Client: The target is a domain of human FDXACB1 (ferredoxin-fold anticodon-binding domain-containing protein 1): LYPPCYVHDVSFWIDQKKGFDELEFHTVARAVSQDTIISIQFLSRFQHPKTQQVSLCYRLTYQTCDKALTQQQVASMQSQFRKEIQQHLYVIPR
The starting antibody Fv is: VH: QVQLVQSGAEVKKPGATVKISCKVSGYTFTDYYMHWVQQAPGKGLEWMGRVDPEDGETKYDPKFQGRVTITADTSTDTAYMELSSLRSEDTAVYYCARDYYGDISYWRYFDYWGQGTLVTVSS VL: DIVMTQSPDSLAVSLGERATINCKSSQSVLYSSDNKNYLAWYQQKPGQPPKLLIYWASTRESGVPDRFSGSGSGTDFTLTISSLQAEDVAVYYCQQYYSTYTFGQGTKLEQL

Modelled complex:
């Protein structure tokens, strides 16, 4: 019996002067989820045609080997992750 | 024409503090980070840290954390690097360097460098 | 930390001949979000600051002669000078800027 797998996307505007630290993004994801996030996949880059602001979108896959995750636990982790990246990475979640 | 002009060579005793200036011209000072790089004799280049001149935010390499202070004065378009508790192994040429403002990158290459400032620490 | 290792430590090349300098990183410096290698090459002549030659592994900085070229991806990179000139005698450094900054130990290029 395999544990459930949950997929959540996160998108955010970056500060182009400060830049986006992708390695730290992975570090924050692992820390917040206690390694429950098993995959982080870059999906897309979007540049707003009027403002020239850039947003990035990543797909996060949550799964464990030996305990069941609930949708509520994953939603809580996702919510905390969105907060943490705003505080550490100069991003504004969309 | 982008220029980064550093203050002159210094001779210091162990335990002293040195403060090196880097005055910029030819671009908007607050648009780019300013970095400092150490080059000791017989060693290569080592990054020390950076400052965002716009808001004063800094980041330092762990090797120098606690001894280095990097600042920027936007009224004079001048960055400073202060290194305290000097030791003989701090004898080196110190460079300021500007990074290139890119699309999404957080860490950036250095497109312009100052001429370097020799600091000699001797007893 | 990402360790940058250059080879050789020094080399001597006759004028007009090809010079090749290698740089190896201890981990990949290729970012997936922009598909760029965060690798630069600098030239440093005695008594002078480093000068940027190549960024993103293969993009030549403005004003750098065509004889300088960069190649490679991931962990293995090469700076090539297709026809050595006397003014190319210098120390060459690779630099990763994938996560913080690490420079290679330098390669001294001399004229035979």
């Amino acid at each position: 019996l395999y544990p459930p797998c949950y997929v959540h996307d996160v998108s955010f505007w970056i500060d182009q002067k400060k830049g986006f630290d992708e390695l730290e993004f992975h570090t924050v994801a692992r820390a917040v989820s206690q390694d429950t996030i098993i995959s982080i996949q870059f999906l897309s880059r979007f540049q707003h045609p009027k403002t020239q602001q850039v947003s990035l979108c990543y797909r996060l896959t949550y799964q464990t080997c030996d305990k069941a995750l609930t949708q509520q636990q994953v939603a809580s982790m996702q919510s905390q992750f969105r907060k943490e990246i705003q505080q550490h990475l100069y991003v504004i979640p969309r | 024409q982008v220029q980064l002009v550093q203050s002159g060579a210094e001779v210091k005793k162990p335990g002293a503090t040195v403060k090196i200036s880097c005055k910029v011209s030819g671009y908007t000072f607050t648009d780019y980070y300013m970095h400092w790089v150490q080059q000791a004799p017989g060693k290569g280049l080592e990054w020390m840290g950076r400052v965002d001149p716009e808001d004063g935010e800094t980041k330092y390499d762990p090797k120098f954390q606690g001894r280095v202070t990097i600042t920027a004065d936007t009224s004079t378009d001048t960055a400073y690097m202060e290194l305290s508790s000097l030791r003989s192994e701090d004898t080196a040429v110190y460079y300021c360097a500007r990074d290139y403002y890119g699309d999404i990158s957080y860490w950036r290459y250095f497109d312009y460098w100052g001429q370097g400032t020799l600091v000699t620490v001797s007893s | 930390d990402i360790v940058m290792t250059q080879s050789p430590d020094s080399l001597a090349v006759s004028l007009g001949e090809r010079a090749t300098i290698n740089c190896k990183s201890s981990q990949s410096v290729l970012y997936s979000s922009d598909n760029k290698n965060y690798l630069a090459w600098y030239q440093q002549k005695p008594g002078q600051p480093p000068k940027l030659l190549i960024y993103w592994a293969s993009t030549r900085e403005s004003g750098v002669p065509d004889r300088f070229s960069g190649s490679g991806s991931g962990t293995d990179f090469t700076l090539t000078i297709s026809s050595l000139q006397a003014e190319d005698v210098a120390v060459y450094y690779c630099q990763q800027y994938y996560s913080t900054y690490t420079f290679g130990q330098g390669t001294k290029l001399e004229q035979l």
Where do they meet?

Consultant: None of these antibodies has been made or assayed; structures and outcomes alike are predictions. H: and L: mark heavy- and light-chain residues, numbered sequentially along each chain; target residues have no prefix.

The acidic CDR-H2 pairs with Lys17 and Lys18 in a target loop. CDR-H3 follows that loop from Gln16 to Asp21 and reaches Ile14, Arg45 and Tyr90. The light chain meets helix residues Glu22 and Leu23 and strand residue Phe42.

Client: The first trial is L:Tyr98Trp/L:Tyr101Pro, in CDR-L3. L:Tyr98 rests on Leu23, while L:Tyr101 has no stable contact. What is the consequence for binding?

Consultant: Predicted binding is essentially unaltered, so the start remains the working design. Tryptophan also rests on Leu23, and its larger ring seems to add little.

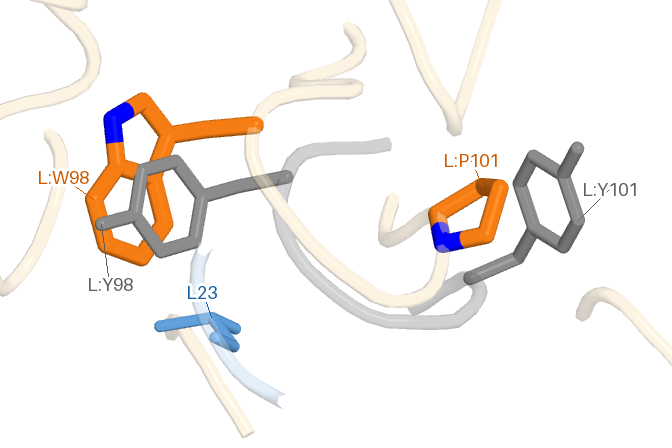
L:Tyr98Trp/L:Tyr101Pro with Leu23, showing old side chains in gray, new ones in orange and the target in blue. In every panel, a dashed line is a polar contact in that particular model; a bond that most other predictions lack is treated as absent in the text.

Client: L:Tyr31 in CDR-L1 lies against Glu22. Would L:Tyr31Phe/L:Tyr101Pro disrupt binding?

Consultant: No, modelled binding looks undisturbed, and the working design stays. Phenylalanine keeps the Glu22 contact, suggesting that the hydroxyl is dispensable here.

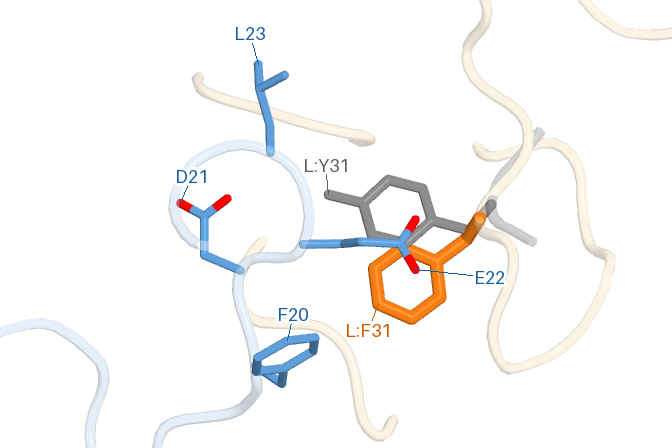
L:Tyr31Phe beside Phe20, Asp21, Glu22 and Leu23.

Client: Does L:Gln27Glu/L:Tyr101Pro leave binding unchanged? Neither original residue steadily touches the target.

Consultant: No, predicted binding drops slightly, and the pair is discarded. Neither new residue engages the target, so the contacts offer no clear explanation.

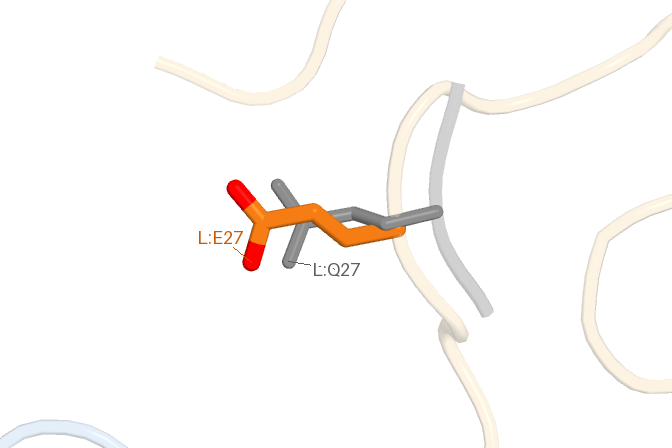
L:Gln27Glu, with no target residue close enough to draw.

Client: L:Ser32 hydrogen-bonds to Glu22. Can L:Ser32His/L:Tyr101Pro be regarded as beneficial?

Consultant: Yes, slightly, by prediction, and it becomes the working design. L:His32 makes a backbone hydrogen bond to Glu22, and the heavy chain gains bonds to Lys18, Phe20 and Asp21. The loop may sit better, though the last two bonds also appear in trials that bring no gain.

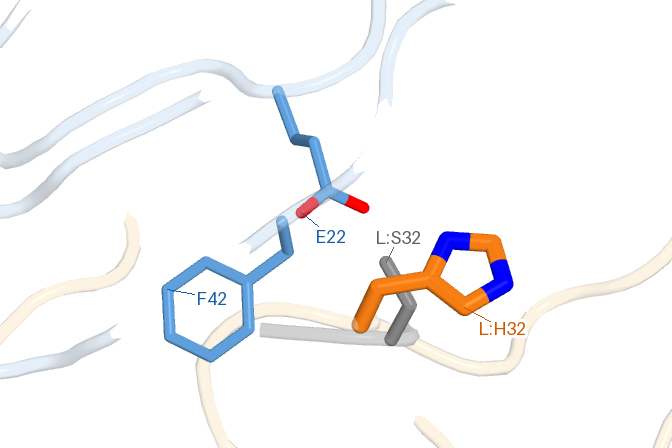
L:Ser32His beside Glu22 and Phe42.

Client: Now L:His32 and L:Ser33 both bond to Glu22 through their backbones, and L:Ser33 touches Phe42 and Leu56. Is the binder improved by L:His32Ser/L:Ser33Val?

Consultant: It appears not; computed binding worsens, and neither is kept. Valine retains Phe42, but both Glu22 bonds and the Leu56 contact go. Branching so near the backbone may fit this loop poorly.

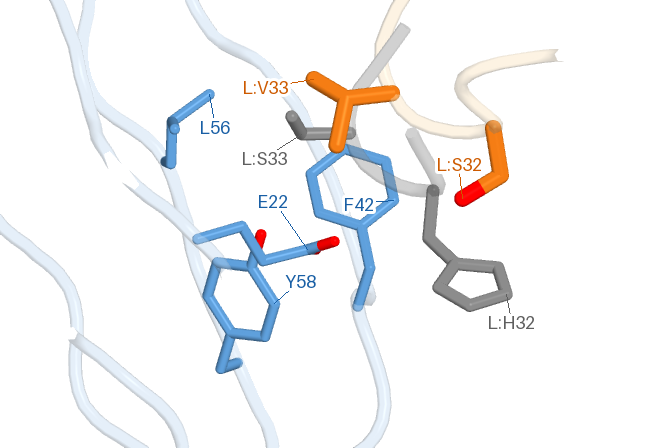
L:His32Ser/L:Ser33Val near Glu22, Phe42 and Leu56.

Client: How would L:His32Ser/L:Asn35Glu change the interaction? L:His32 bonds to Glu22, while L:Asn35 has no regular partner on the target.

Consultant: It is predicted to weaken it, so the working design stands. Serine still bonds to Glu22 and the glutamate makes no lasting contact, while H:Tyr33 loses its bond to Lys18. Losing histidine or adding negative charge near an acidic patch could be responsible.

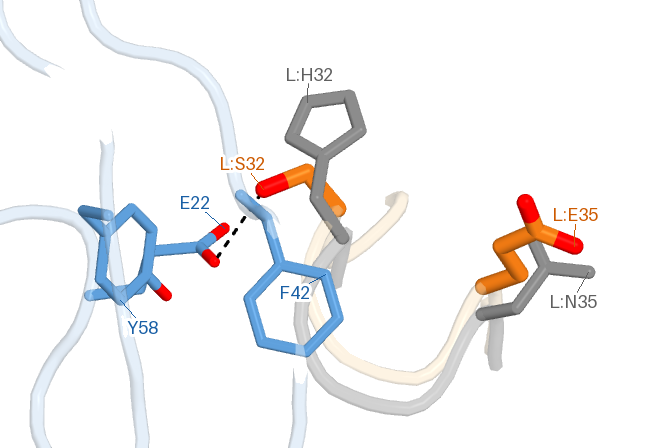
L:His32Ser/L:Asn35Glu with Glu22, Phe42 and Tyr58.

Client: Summarise the effect of L:His32Ser/L:Ser33Phe, which replaces both Glu22-bonding residues, including the serine against Phe42 and Leu56.

Consultant: Enhanced binding is predicted, and this becomes the working design. L:Ser32 only grazes the target, but L:Phe33 lies against Glu22 and Phe42. The valine variant differs only at L:33, so phenylalanine makes the difference, plausibly by covering more of this largely nonpolar patch.

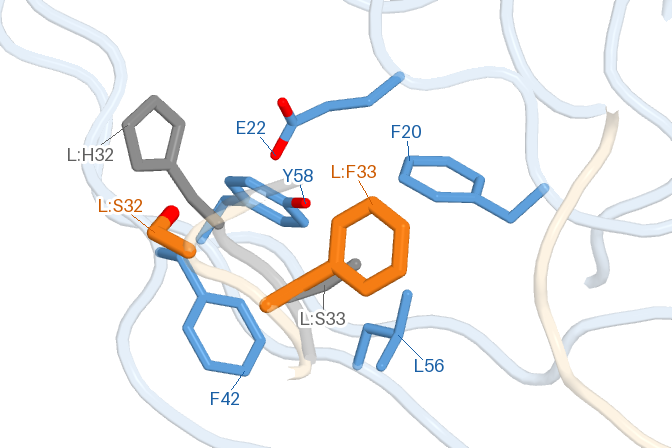
L:His32Ser/L:Ser33Phe among Phe20, Glu22, Phe42 and Leu56.

Client: Would L:Leu30Phe/L:Phe33Ser disrupt binding? L:Leu30 has no persistent contact, and L:Phe33 covers Glu22 and Phe42.

Consultant: Yes, modelled binding suffers, and the pair is dropped. L:Phe30 finds no partner, and serine keeps only Phe42. Removing the ring at L:33 is the likelier cause.

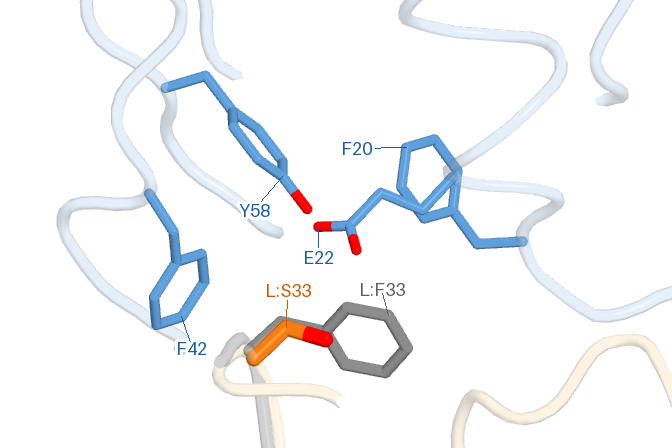
L:Phe33Ser near Phe20, Glu22 and Phe42.

Client: Does L:Phe33Ser/L:Ser99Tyr leave binding unchanged? It replaces that same ring and a serine that just brushes Leu23.

Consultant: No, predicted binding goes down, so L:Phe33 stays. L:Ser33 bonds to Glu22 and touches Phe42, and L:Tyr99 leans on Leu23, but these apparently cannot make up for the ring.

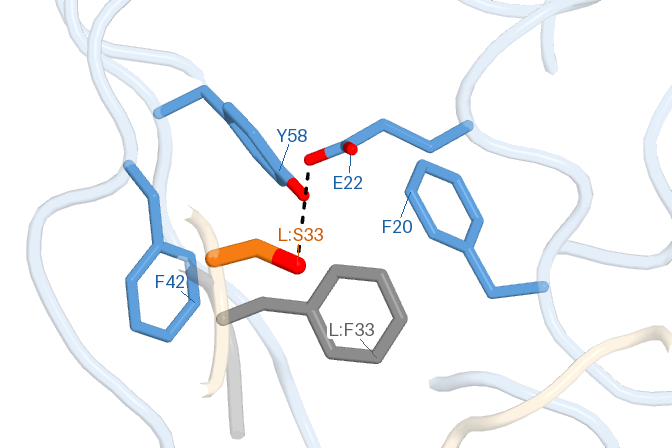
L:Phe33Ser with Phe20, Glu22, Phe42 and Tyr58.

Client: Is H:Gly102Pro/L:Phe33Pro/L:Trp56Tyr/L:Thr59Tyr beneficial? Of the old residues, only L:Phe33 holds contacts, with Glu22 and Phe42.

Consultant: Yes, the predicted gain is large, and all four enter the working design. L:Pro33 sits against Phe42 and Leu56; the other three make no steady contact. H:Ile104 now reaches Arg45, and H:Tyr106 regains Tyr90 and its backbone bond with Phe20. The prolines may stiffen their loops in suitable shapes, but no single substitution can be credited.

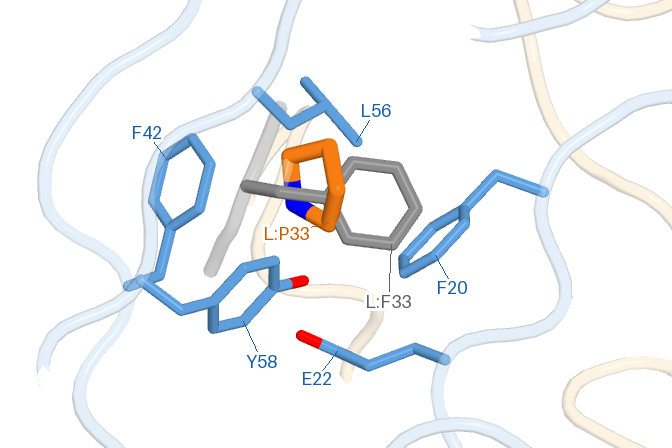
L:Phe33Pro among Phe20, Glu22, Phe42 and Leu56.

Client: H:Tyr106 spans Gly19, Phe20, Asp21 and Tyr90. Is the binder improved by H:Tyr106Asn?

Consultant: It appears not; computed binding worsens, and tyrosine stays. Asparagine preserves the backbone bond and the contacts from Gly19 to Asp21 but misses Tyr90, so the ring's reach probably matters.

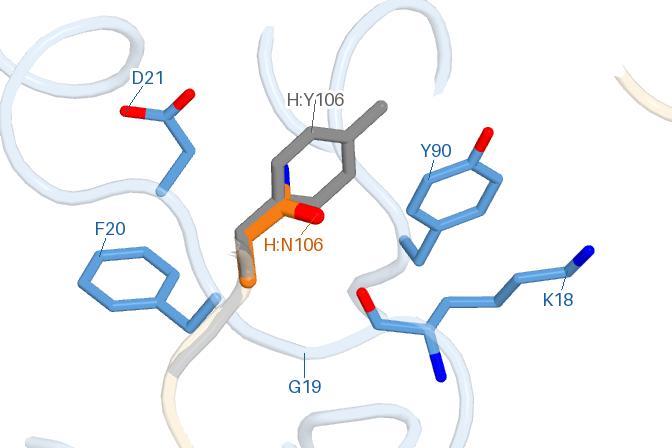
H:Tyr106Asn beside Gly19, Phe20, Asp21 and Tyr90.

Client: How would L:Tyr59Thr/L:Ser99Gly change the interaction? L:Tyr59 is out of steady contact, and L:Ser99 now rests on Leu23.

Consultant: It is expected to weaken it, and is not kept. Glycine scarcely reaches Leu23, and H:Ile104 loses Ile14 and its backbone bond with Phe20. A more flexible CDR-L3 may let the interface shift, though the two substitutions are not separated.

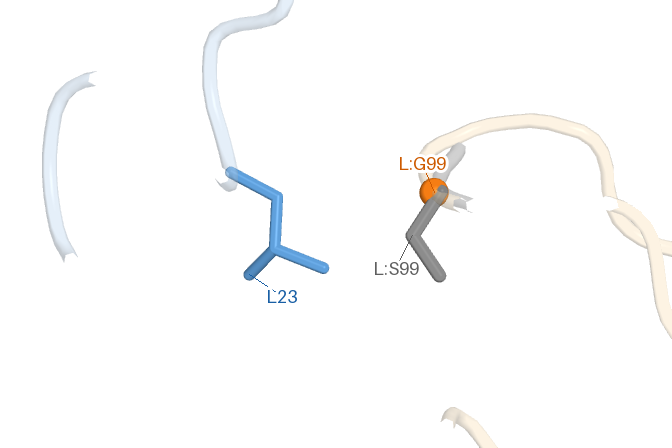
L:Ser99Gly beside Leu23.

Client: H:Tyr101 lies along Lys17. What does H:Tyr101Phe do to binding?

Consultant: Predicted binding is about the same, so tyrosine remains. Phenylalanine settles on Gln16 instead, and the hydroxyl seems to contribute little.

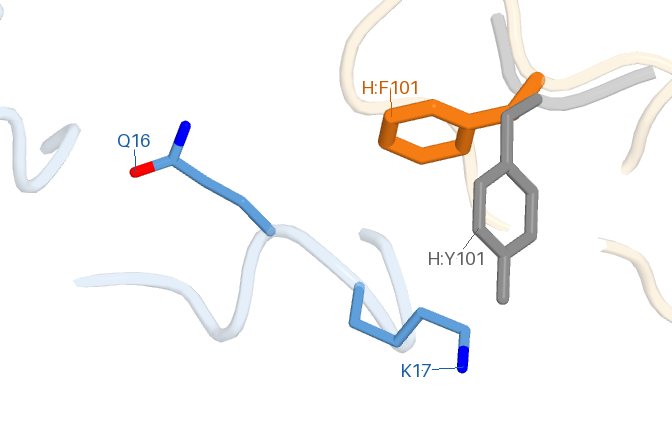
H:Tyr101Phe beside Gln16 and Lys17.

Client: Would L:Ser32His/L:Tyr59Thr disrupt binding? L:Ser32 now bonds to Glu22 and touches Phe42; L:Tyr59 still lacks a partner.

Consultant: No, it slightly enhances modelled binding and becomes the working design. Histidine keeps serine's contacts and also presses against Glu22, while L:Pro33 gains Phe20. L:Thr59 stays out of contact, so histidine's extra surface is the likelier contributor.

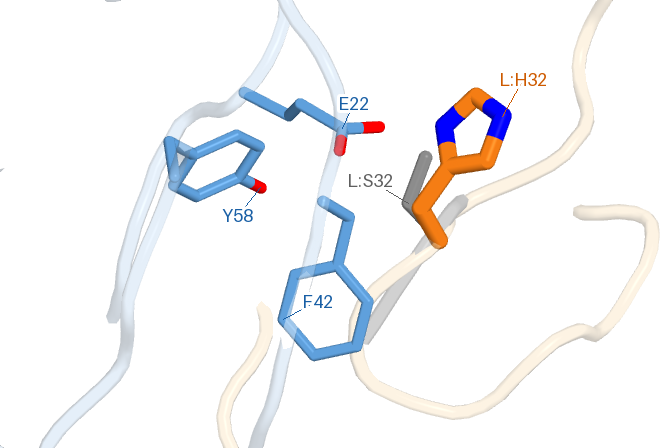
L:Ser32His near Glu22, Phe42 and Tyr58.

Client: L:Gln27 now skims Leu23. Does L:Gln27Ile leave binding unchanged?

Consultant: Yes, it is predicted to be about unchanged, and glutamine stays. Isoleucine makes fuller contact with Leu23, perhaps too peripheral to matter.

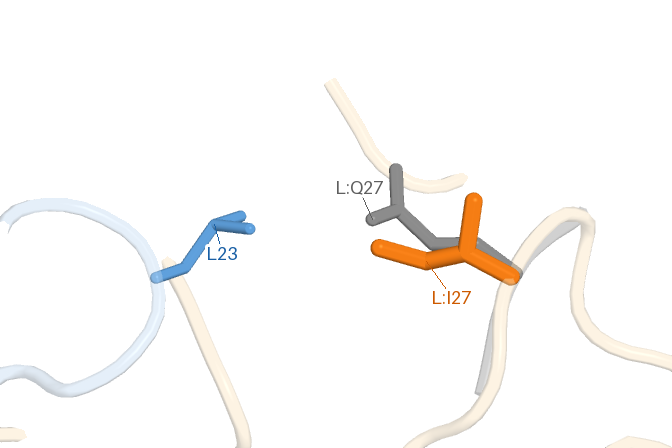
L:Gln27Ile beside Leu23.

Client: Can H:Tyr33Asp/H:Tyr106Lys/H:Trp107Lys be regarded as beneficial? H:Tyr33 brushes Lys17 and Lys18, H:Tyr106 covers Gly19 to Asp21 and Tyr90, and H:Trp107 bonds to Asp21.

Consultant: No, it is predicted to be highly detrimental and is rejected. The antibody cannot be placed reliably on the target, so its new contacts are unknown. Trading three aromatic rings for charges may remove packing and unsettle the loops.

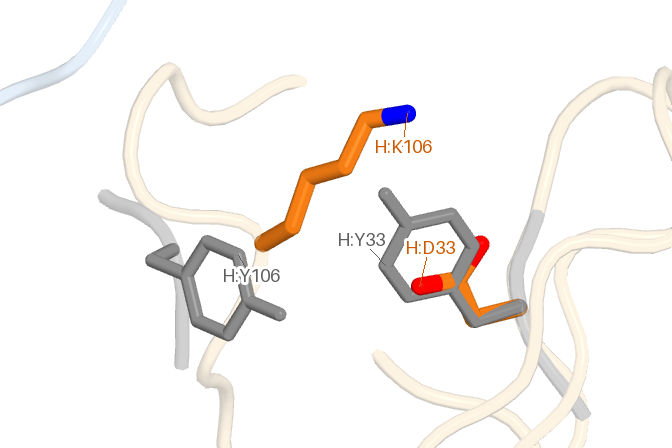
H:Tyr33Asp/H:Tyr106Lys, with the old binder overlaid on the new pose and no target residue close enough to draw.

Client: Which design is best overall?

Consultant: The one carrying H:Gly102Pro/L:Ser32His/L:Ser33Pro/L:Trp56Tyr/L:Tyr101Pro, predicted to bind far better than the start, with a confidently modelled interface: VH: QVQLVQSGAEVKKPGATVKISCKVSGYTFTDYYMHWVQQAPGKGLEWMGRVDPEDGETKYDPKFQGRVTITADTSTDTAYMELSSLRSEDTAVYYCARDYYPDISYWRYFDYWGQGTLVTVSS VL: DIVMTQSPDSLAVSLGERATINCKSSQSVLYHPDNKNYLAWYQQKPGQPPKLLIYYASTRESGVPDRFSGSGSGTDFTLTISSLQAEDVAVYYCQQYYSTPTFGQGTKLEQL

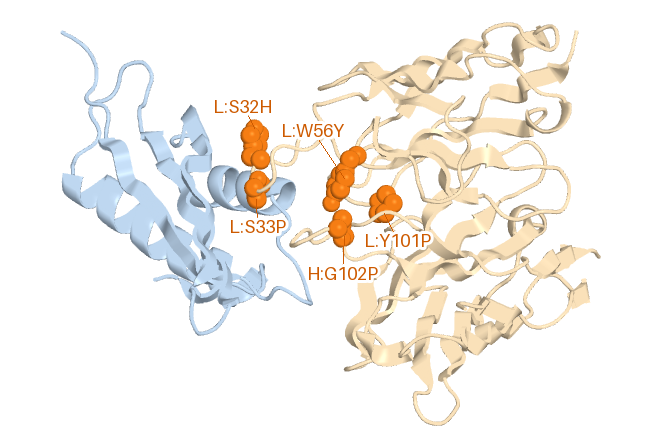
The final complex, with the target pale blue, the binder pale orange and side chains that differ from the start as orange spheres.

Client: What does this target want from a binder?

Consultant: The favored design meets Lys17 and Lys18 with H:Asp52, H:Glu54, H:Asp55 and H:Glu57, and Arg45 with H:Asp103, while nonpolar H:Ile104 covers Ile14 and Leu56. No trial varies those positions.

The predictions favor an aromatic ring at H:106 that reaches Tyr90, alongside H:Trp107 bonding to Asp21, and accept tyrosine or phenylalanine at H:101. On the light chain, they favor phenylalanine or proline at L:33 against Phe42, the proline arriving with H:Pro102 and other changes. They lean mildly toward histidine at L:32 for Glu22 and tolerate aromatic swaps at L:31 and L:98.

They disfavor serine or valine at L:33, asparagine at H:106 and, on evidence from combined substitutions, glycine at L:99 and charges in place of the heavy chain's aromatic rings.